A nanobody against a DUF3060 protein, round by round

A lone histidine stands among the acids, arginines and glycine-rich loops of a site on our target, the DUF3060 domain-containing protein from Acidovorax. Every structure and binding effect here is a model's prediction, presumably a reasonable guess, but never a measurement.

The target: MFISLLSACGGSSDEGHVVTVDGISMDKTINKTGRYDLEVTGARNDVTVSAGNTVGRIIVAGVNNRIFVLETATVERIELDGSGNTVYVPKGHKPPVTRHGNNNDVIER

The starting nanobody: EVQLVESGGGLVQAGGSLRLSCVASGIIPSLRILAWYRQPPGNERDWVATIYRGIAFYADSVKGRFTVSRDNAKNTLYLQMNSLEPEDTATYYCWDVRGSIWGQGTLVTVSS

Here is the predicted structure of the unmutated complex.
Amino acid sequence: MFISLLSACGGSSDEGHVVTVDGISMDKTINKTGRYDLEVTGARNDVTVSAGNTVGRIIVAGVNNRIFVLETATVERIELDGSGNTVYVPKGHKPPVTRHGNNNDVIER
Amino acid sequence: EVQLVESGGGLVQAGGSLRLSCVASGIIPSLRILAWYRQPPGNERDWVATIYRGIAFYADSVKGRFTVSRDNAKNTLYLQMNSLEPEDTATYYCWDVRGSIWGQGTLVTVSS
């Protein structure tokens, strides 16, 4: 069951150094070694970046997506587009952020 | 480098339709995230729709009336706008999210 877990729910993929999540109401945890970019589109997706992961760009474009970057994971840069998207980063981790669209936030916690 | 040029705007009566085009120059991979934004007169740009890998998402205010599509062979992003309302009056921009590039915009005016 599950081999197509990442692709069966409207899609997420791992194409080399880019991880994508583009479904509706998906709940995904990403845990990879090495540096990767994360692209989240779609609506109401919850995406977790596991502790210790190294992320280059996080790009969020869609509606009401939430991205949780866990302790010790790092992110080089965040871009938010669309509406109502939130990225939670570890307290003290302050990557550059670019915002377009409406009600998009990056919150330290 | 990618450059984006929008076209197809104009004056239309409420209830009417328009189709906007955004032609991209440069290499446009199928995995790029493309979006439409609009800027009503005197206001900030608002998100309209995003398309990635053939899957599209829309702002609530346009859902059911607007359809975004992409023709990779022609490097063109389309926005089909139906059942237009005066509140849809705006300059419409295409946006290449990954490349952080805006087009120059095309004006849509919807008269009542």
């Amino acid at each position: 069951m599950f081999i197509s877990l990442l692709s069966a729910c409207g899609g997420s993929s791992d194409e080399g150094h880019v991880v994508t999540v583009d479904g509706i109401s998906m709940d995904k945890t990403i845990n990879k070694t090495g540096r990767y970019d994360l692209e989240v589109t779609g609506a109401r997706n919850d995406v977790t970046v596991s502790a210790g992961n190294t992320v280059g760009r996080i790009i969020v474009a869609g509606v009401n997506n939430r991205i949780f970057v866990l302790e010790t994971a790092t992110v080089e840069r965040i871009e938010l587009d669309g509406s109502g998207n939130t990225v939670y980063v570890p307290k003290g981790h302050k990557p550059p952020v670019t915002r377009h669209g409406n009600n998009n936030d990056v919150i330290e916690r | 480098e990618v450059q984006l040029v929008e076209s197809g705007g104009g004056l239309v009566q409420a209830g009417g339709s328009l189709r906007l085009s955004c032609v991209a120059s440069g290499i446009i991979p199928s995995l790029r995230i493309l979006a439409w934004y609009r800027q009503p007169p005197g206001n900030e740009r608002d998100w309209v729709a995003t398309i990635y890998r053939g899957i599209a998402f829309y702002a609530d205010s346009v859902k059911g009336r607007f359809t975004v599509s992409r023709d990779n062979a022609k490097n063109t992003l389309y926005l089909q706008m139906n059942s237009l309302e005066p509140e849809d009056t705006a300059t419409y921009y295409c946006w290449d999210v990954r490349g952080s590039i805006w087009g120059q915009g095309t004006l849509v005016t919807v008269s009542s």

Numbering runs sequentially along each chain. Each round alters the working design, the best so far, and is judged against it.

Q: We begin with Y58P in the binder's CDR2, where the tyrosine only grazes target V63. Where does the variant land?

A: On par with the start in the prediction, so the start stays. The variant has no reliable pose, leaving its contacts unknown, but the tyrosine probably contributes little.

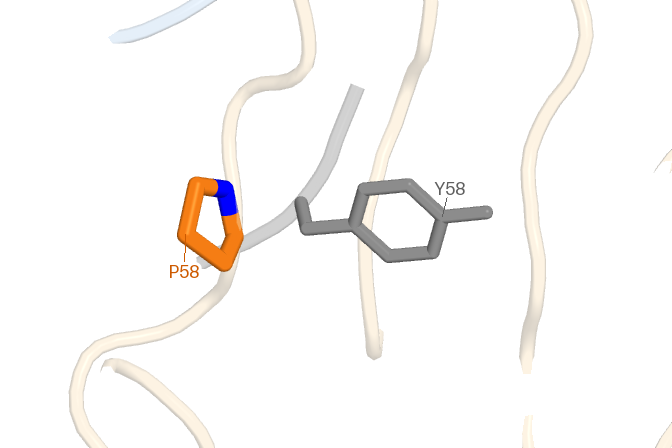
Y58P, with no target residue near enough to draw; in all close-ups the old side chain is gray, the new one orange and target residues blue. In every panel, a dashed line is a polar contact in that particular model; the text goes by what most predictions agree on, which may be fewer bonds.

Q: Binder R53, in CDR2, hydrogen-bonds to target S13 and T20 and forms a salt bridge with E15. How does R53H affect recognition?

A: Predicted recognition suffers, and we keep arginine. The model cannot place this variant with confidence. Histidine is shorter and mostly uncharged, so it may serve an acidic patch poorly.

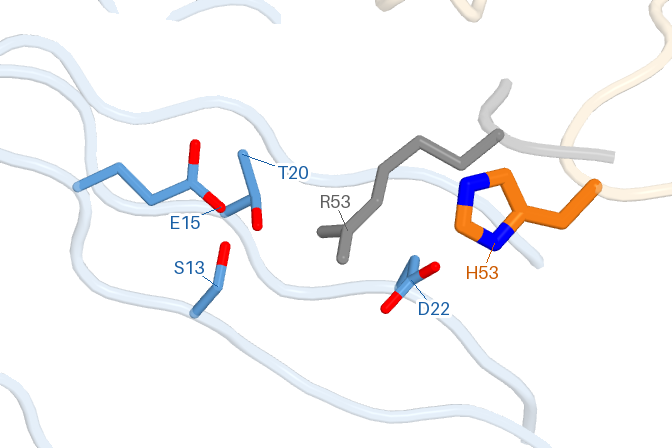
R53H with target S13, E15, T20 and D22.

Q: In CDR3, binder W95 hydrogen-bonds to target D81 and lies against H100. Where does W95Y stand?

A: Far ahead in the prediction, and it becomes the working design. Tyrosine keeps the histidine contact but hydrogen-bonds to target E79 instead. Binder V97 and S100 also gain hydrogen bonds to target R57, while binder R98 no longer sits close to that like charge. The slimmer ring probably lets CDR3 settle better against the strands.

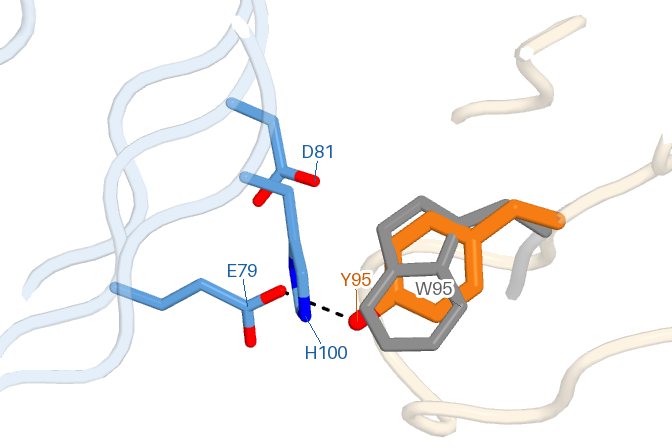
W95Y with target E79, D81 and H100.

Q: Binder S100, in CDR3, now hydrogen-bonds to target R57 and E79. What happens to computed affinity with S100K?

A: Predicted affinity falls sharply, so serine stays. No dependable pose emerges, but a positive charge beside target R57 and R77 would plausibly be repelled.

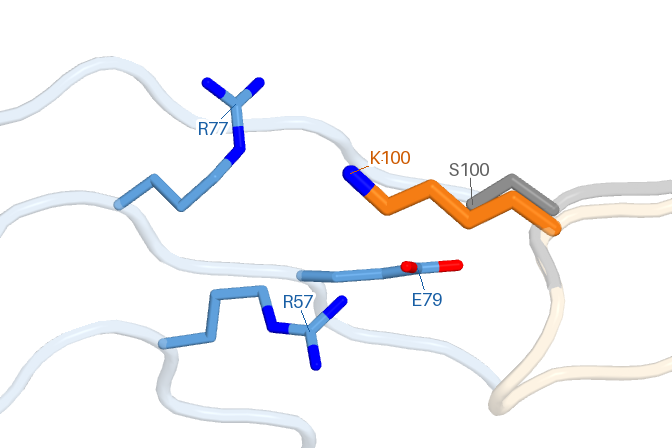
S100K with target R57, R77 and E79.

Q: Next come I33V, F57P and V97R together. In the binder, CDR1's I33 touches target T41, F57 in CDR2 covers target G42 and A43, and V97 in CDR3 touches target D81 and hydrogen-bonds through its backbone to target R57. Is predicted binding weaker or stronger?

A: Much weaker, the model suggests, and all three are dropped. The pose shifts: the valine meets target A61, the proline only skims target D81, G82 and G101, and the arginine forms salt bridges with target E79 and D81. Binder Y95 loses its bond to E79. New salt bridges may not repay a disturbed fit, though we cannot blame any one substitution.

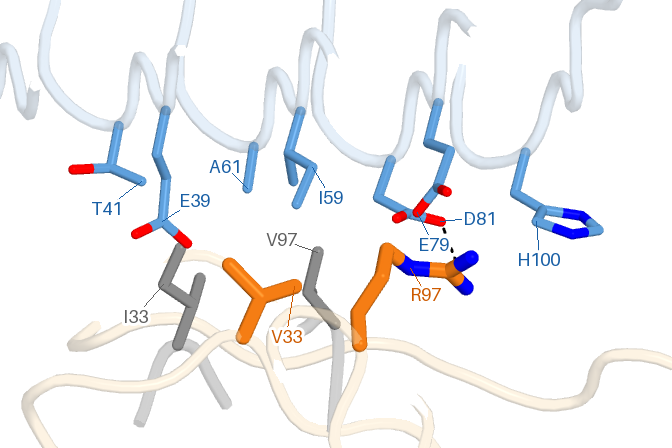
V97R and I33V with target E39, T41, I59, A61, E79, D81 and H100.

Q: Take F57Y alone, at the binder ring resting on target G42 and A43. Is it deleterious, neutral or advantageous?

A: Neutral, by prediction, and the working design is unchanged. Tyrosine covers the same two residues, and its hydroxyl seems to find no partner.

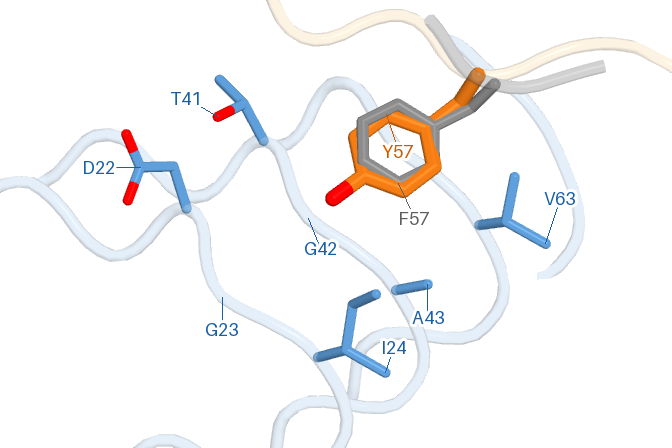
F57Y with target D22, G23, I24, T41, G42, A43 and V63.

Q: Now combine Y52K, F57W and S100N. Binder Y52, in CDR2, touches target D22 and T41, F57 lies on target G42 and A43, and S100 bonds to target R57 and E79. Where does this variant land?

A: On par in the model, so none is kept. Tryptophan and asparagine repeat their predecessors' contacts, while lysine adds salt bridges to target D22 and E39. Exposed charge pairs may gain little over contact with water, or opposing effects may cancel.

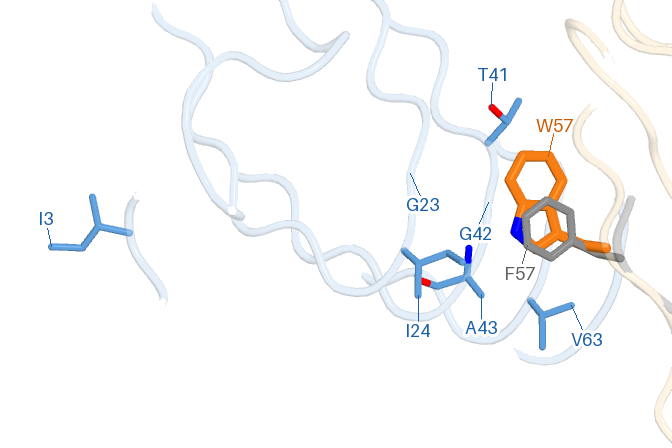
F57W with target I3, G23, I24, T41, G42, A43 and V63.

Q: Consider G54R, I55L and S100E. In the binder's CDR2, G54 has no lasting contact and I55 grazes target I3, while S100 still bonds to target R57 and E79. What does recognition do?

A: Predicted recognition improves, and all three enter the working design. The new arginine finds no steady partner, and the leucine brushes target D22, G23 and T41. The glutamate forms salt bridges with target R57 and R77, despite lying near E79. That charge pairing is a tempting explanation, but no variant isolates it.

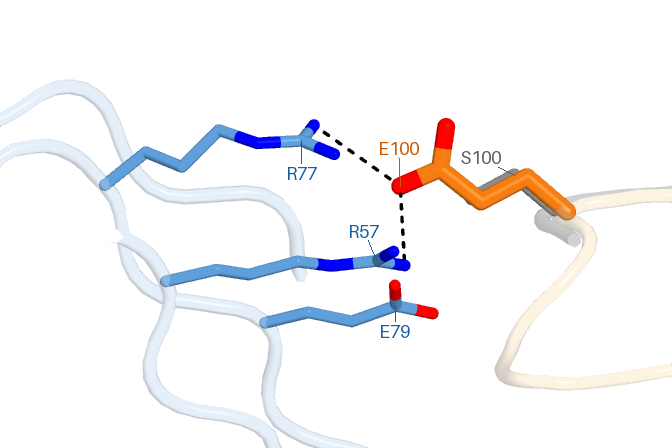
S100E with target R57, R77 and E79.

Q: Binder Y95 bonds to target E79 and rests on H100. Where does Y95W, which restores the original residue, stand?

A: Far behind in the prediction, so tyrosine stays. Tryptophan still touches the histidine but bonds to target D81 again. The same preference in two backgrounds suggests that the smaller ring, with a hydroxyl reaching E79, fits this spot better.

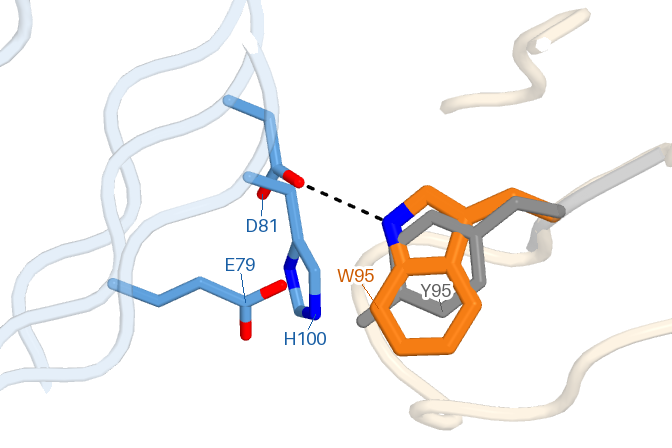
Y95W with target E79, D81 and H100.

Q: Binder F57 still covers target G42 and A43. What happens to modelled affinity with F57V?

A: Predicted affinity rises, and valine joins the working design. It touches target G42, G62 and V63, while binder framework residue W47 gains a backbone hydrogen bond to target N102. The three aromatics perform much alike here, so a compact branched side chain may simply nestle closer to these glycine-containing loops.

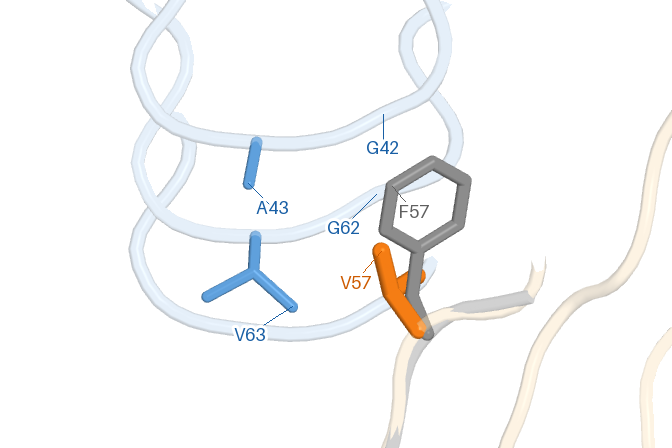
F57V, with the old binder laid onto the new pose, beside target G42, A43, G62 and V63.

Q: Binder T50, in CDR2, makes only glancing contact with target A61. Is the T50A variant predicted to bind more weakly or more strongly?

A: More weakly, the model predicts, so we keep threonine. Alanine makes no steady contact, and binder framework residue Y37 loses its hydrogen bond to the backbone of target G82. Threonine may support its neighbours, since its own contact hardly explains the loss.

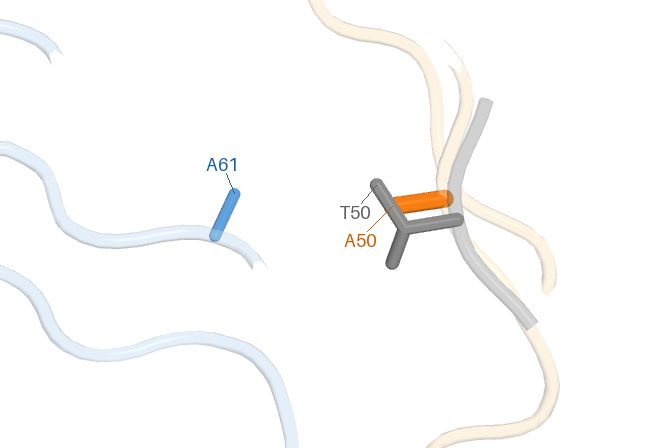
T50A with target A61.

Q: Binder R98, in CDR3, forms a salt bridge with target E39, leans on I59 and bonds through its backbone to target R57. Is R98L deleterious, neutral or advantageous?

A: Strongly deleterious in the prediction, and arginine stays. Leucine keeps the backbone bond and touches target E39 and I59, but cannot form the salt bridge. That charge pair probably matters more than the greasy contact alone.

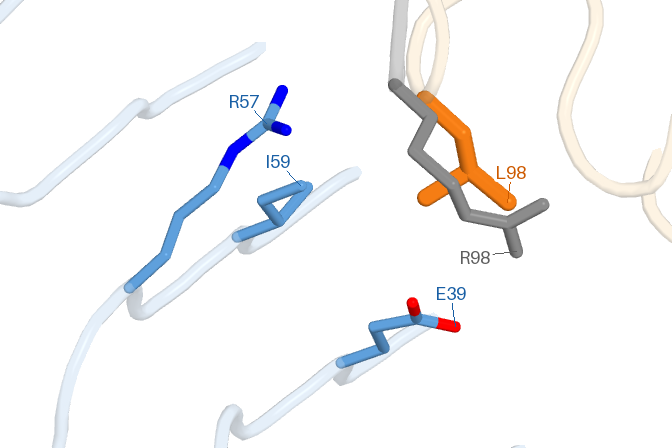
R98L with target E39, R57 and I59.

Q: Binder Y52 now spans target T20, D22 and T41. Where does Y52H land?

A: On par, as modelled, and tyrosine remains. Histidine contacts only T41 but hydrogen-bonds to it, perhaps offsetting the smaller footprint.

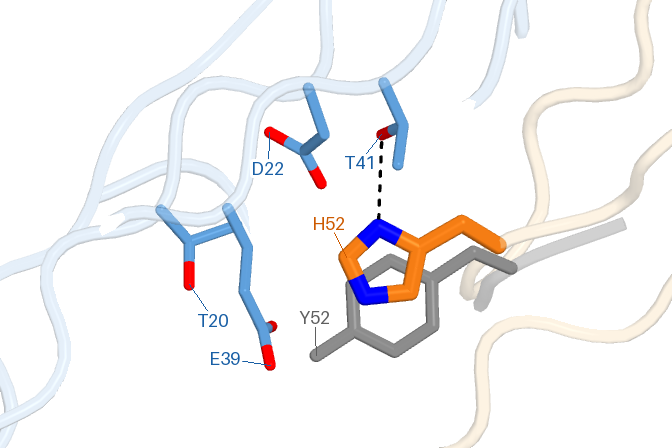
Y52H with target T20, D22, E39 and T41.

Q: Binder R53 now forms its salt bridge with target D22. How does R53K affect recognition?

A: Predicted recognition looks essentially the same, so arginine is retained. Lysine scarcely reaches D22. Recalling the earlier histidine, we might infer that a long positive side chain matters more here than any particular bridge.

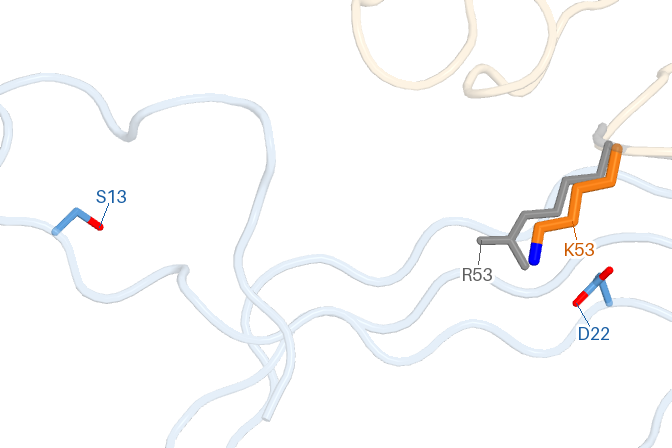
R53K with target S13 and D22.

Q: Return to binder R98, with its bridge to target E39 and its contacts with target R57 and I59. Where does R98D stand?

A: Far behind, by prediction, and it is set aside. The model finds no convincing pose. Aspartate would bring a negative charge toward E39 and, like leucine, cannot supply the bridge.

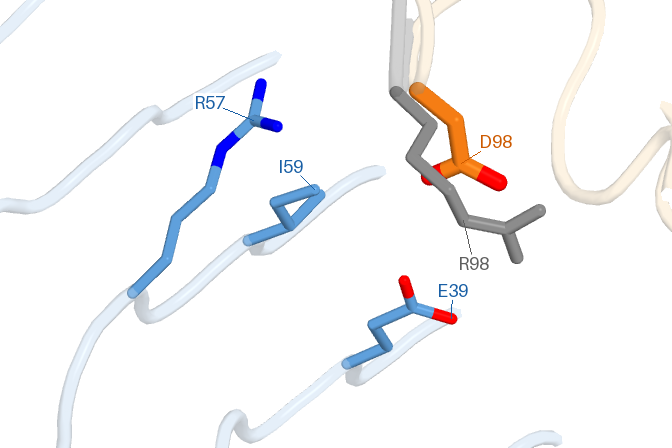
R98D laid onto the earlier design's pose, with target E39, R57 and I59.

Q: Binder G99, in CDR3, has no persistent contact with the target. What happens to computed affinity with G99N?

A: Predicted affinity holds steady, and glycine stays. Asparagine makes no lasting contact either. The bond from binder W47 to target N102 disappears, as with Y52H and R53K, so it is probably dispensable.

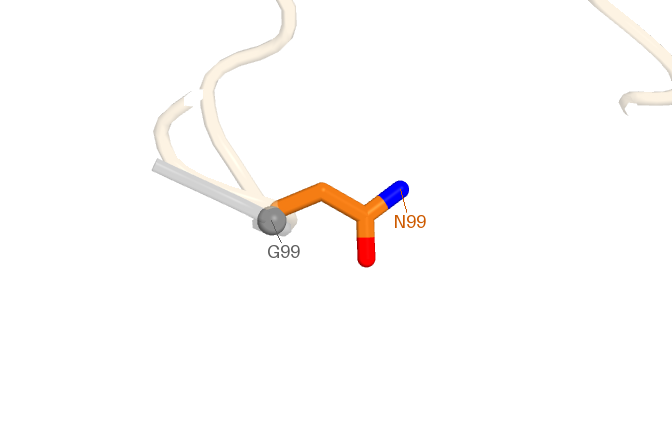
G99N, with no target residue near enough to draw.

The best design overall carries G54R, I55L, F57V, W95Y and S100E. It is predicted to bind far better than the start, with a confidently modelled interface.

Its sequence: EVQLVESGGGLVQAGGSLRLSCVASGIIPSLRILAWYRQPPGNERDWVATIYRRLAVYADSVKGRFTVSRDNAKNTLYLQMNSLEPEDTATYYCYDVRGEIWGQGTLVTVSS

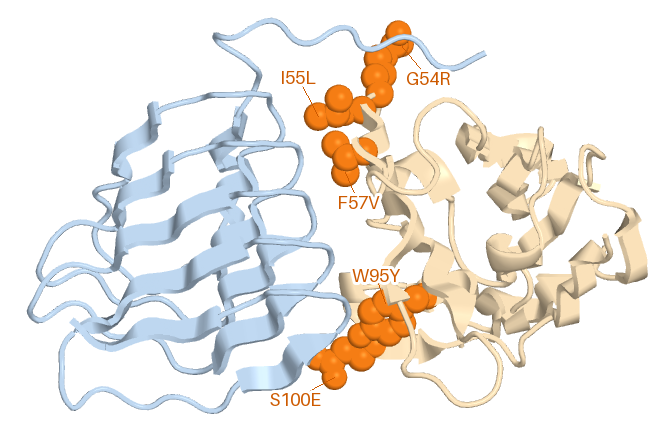
The final complex, with the target pale blue, the binder pale orange and side chains that differ from the start as orange spheres.

So what does this target want? The predictions most clearly favor two CDR3 residues: tyrosine at binder 95, bonding to target E79 and resting on its H100, and arginine at 98, pairing with target E39. They also favor a compact valine at binder 57, threonine at 50 and a long positive side chain at 53. Glutamate at binder 100 suits the target's two arginines, though it is tried only alongside other substitutions. Binder framework residues Y37, W47 and W102 complete the modelled interface around target V63, D81, G82 and H100, but are never varied.

Binder positions 52, 58 and 99 tolerate the replacements tried. The predictions argue against tryptophan at 95, leucine or aspartate at 98, lysine at 100, histidine at 53, alanine at 50, and the combination of I33V, F57P and V97R.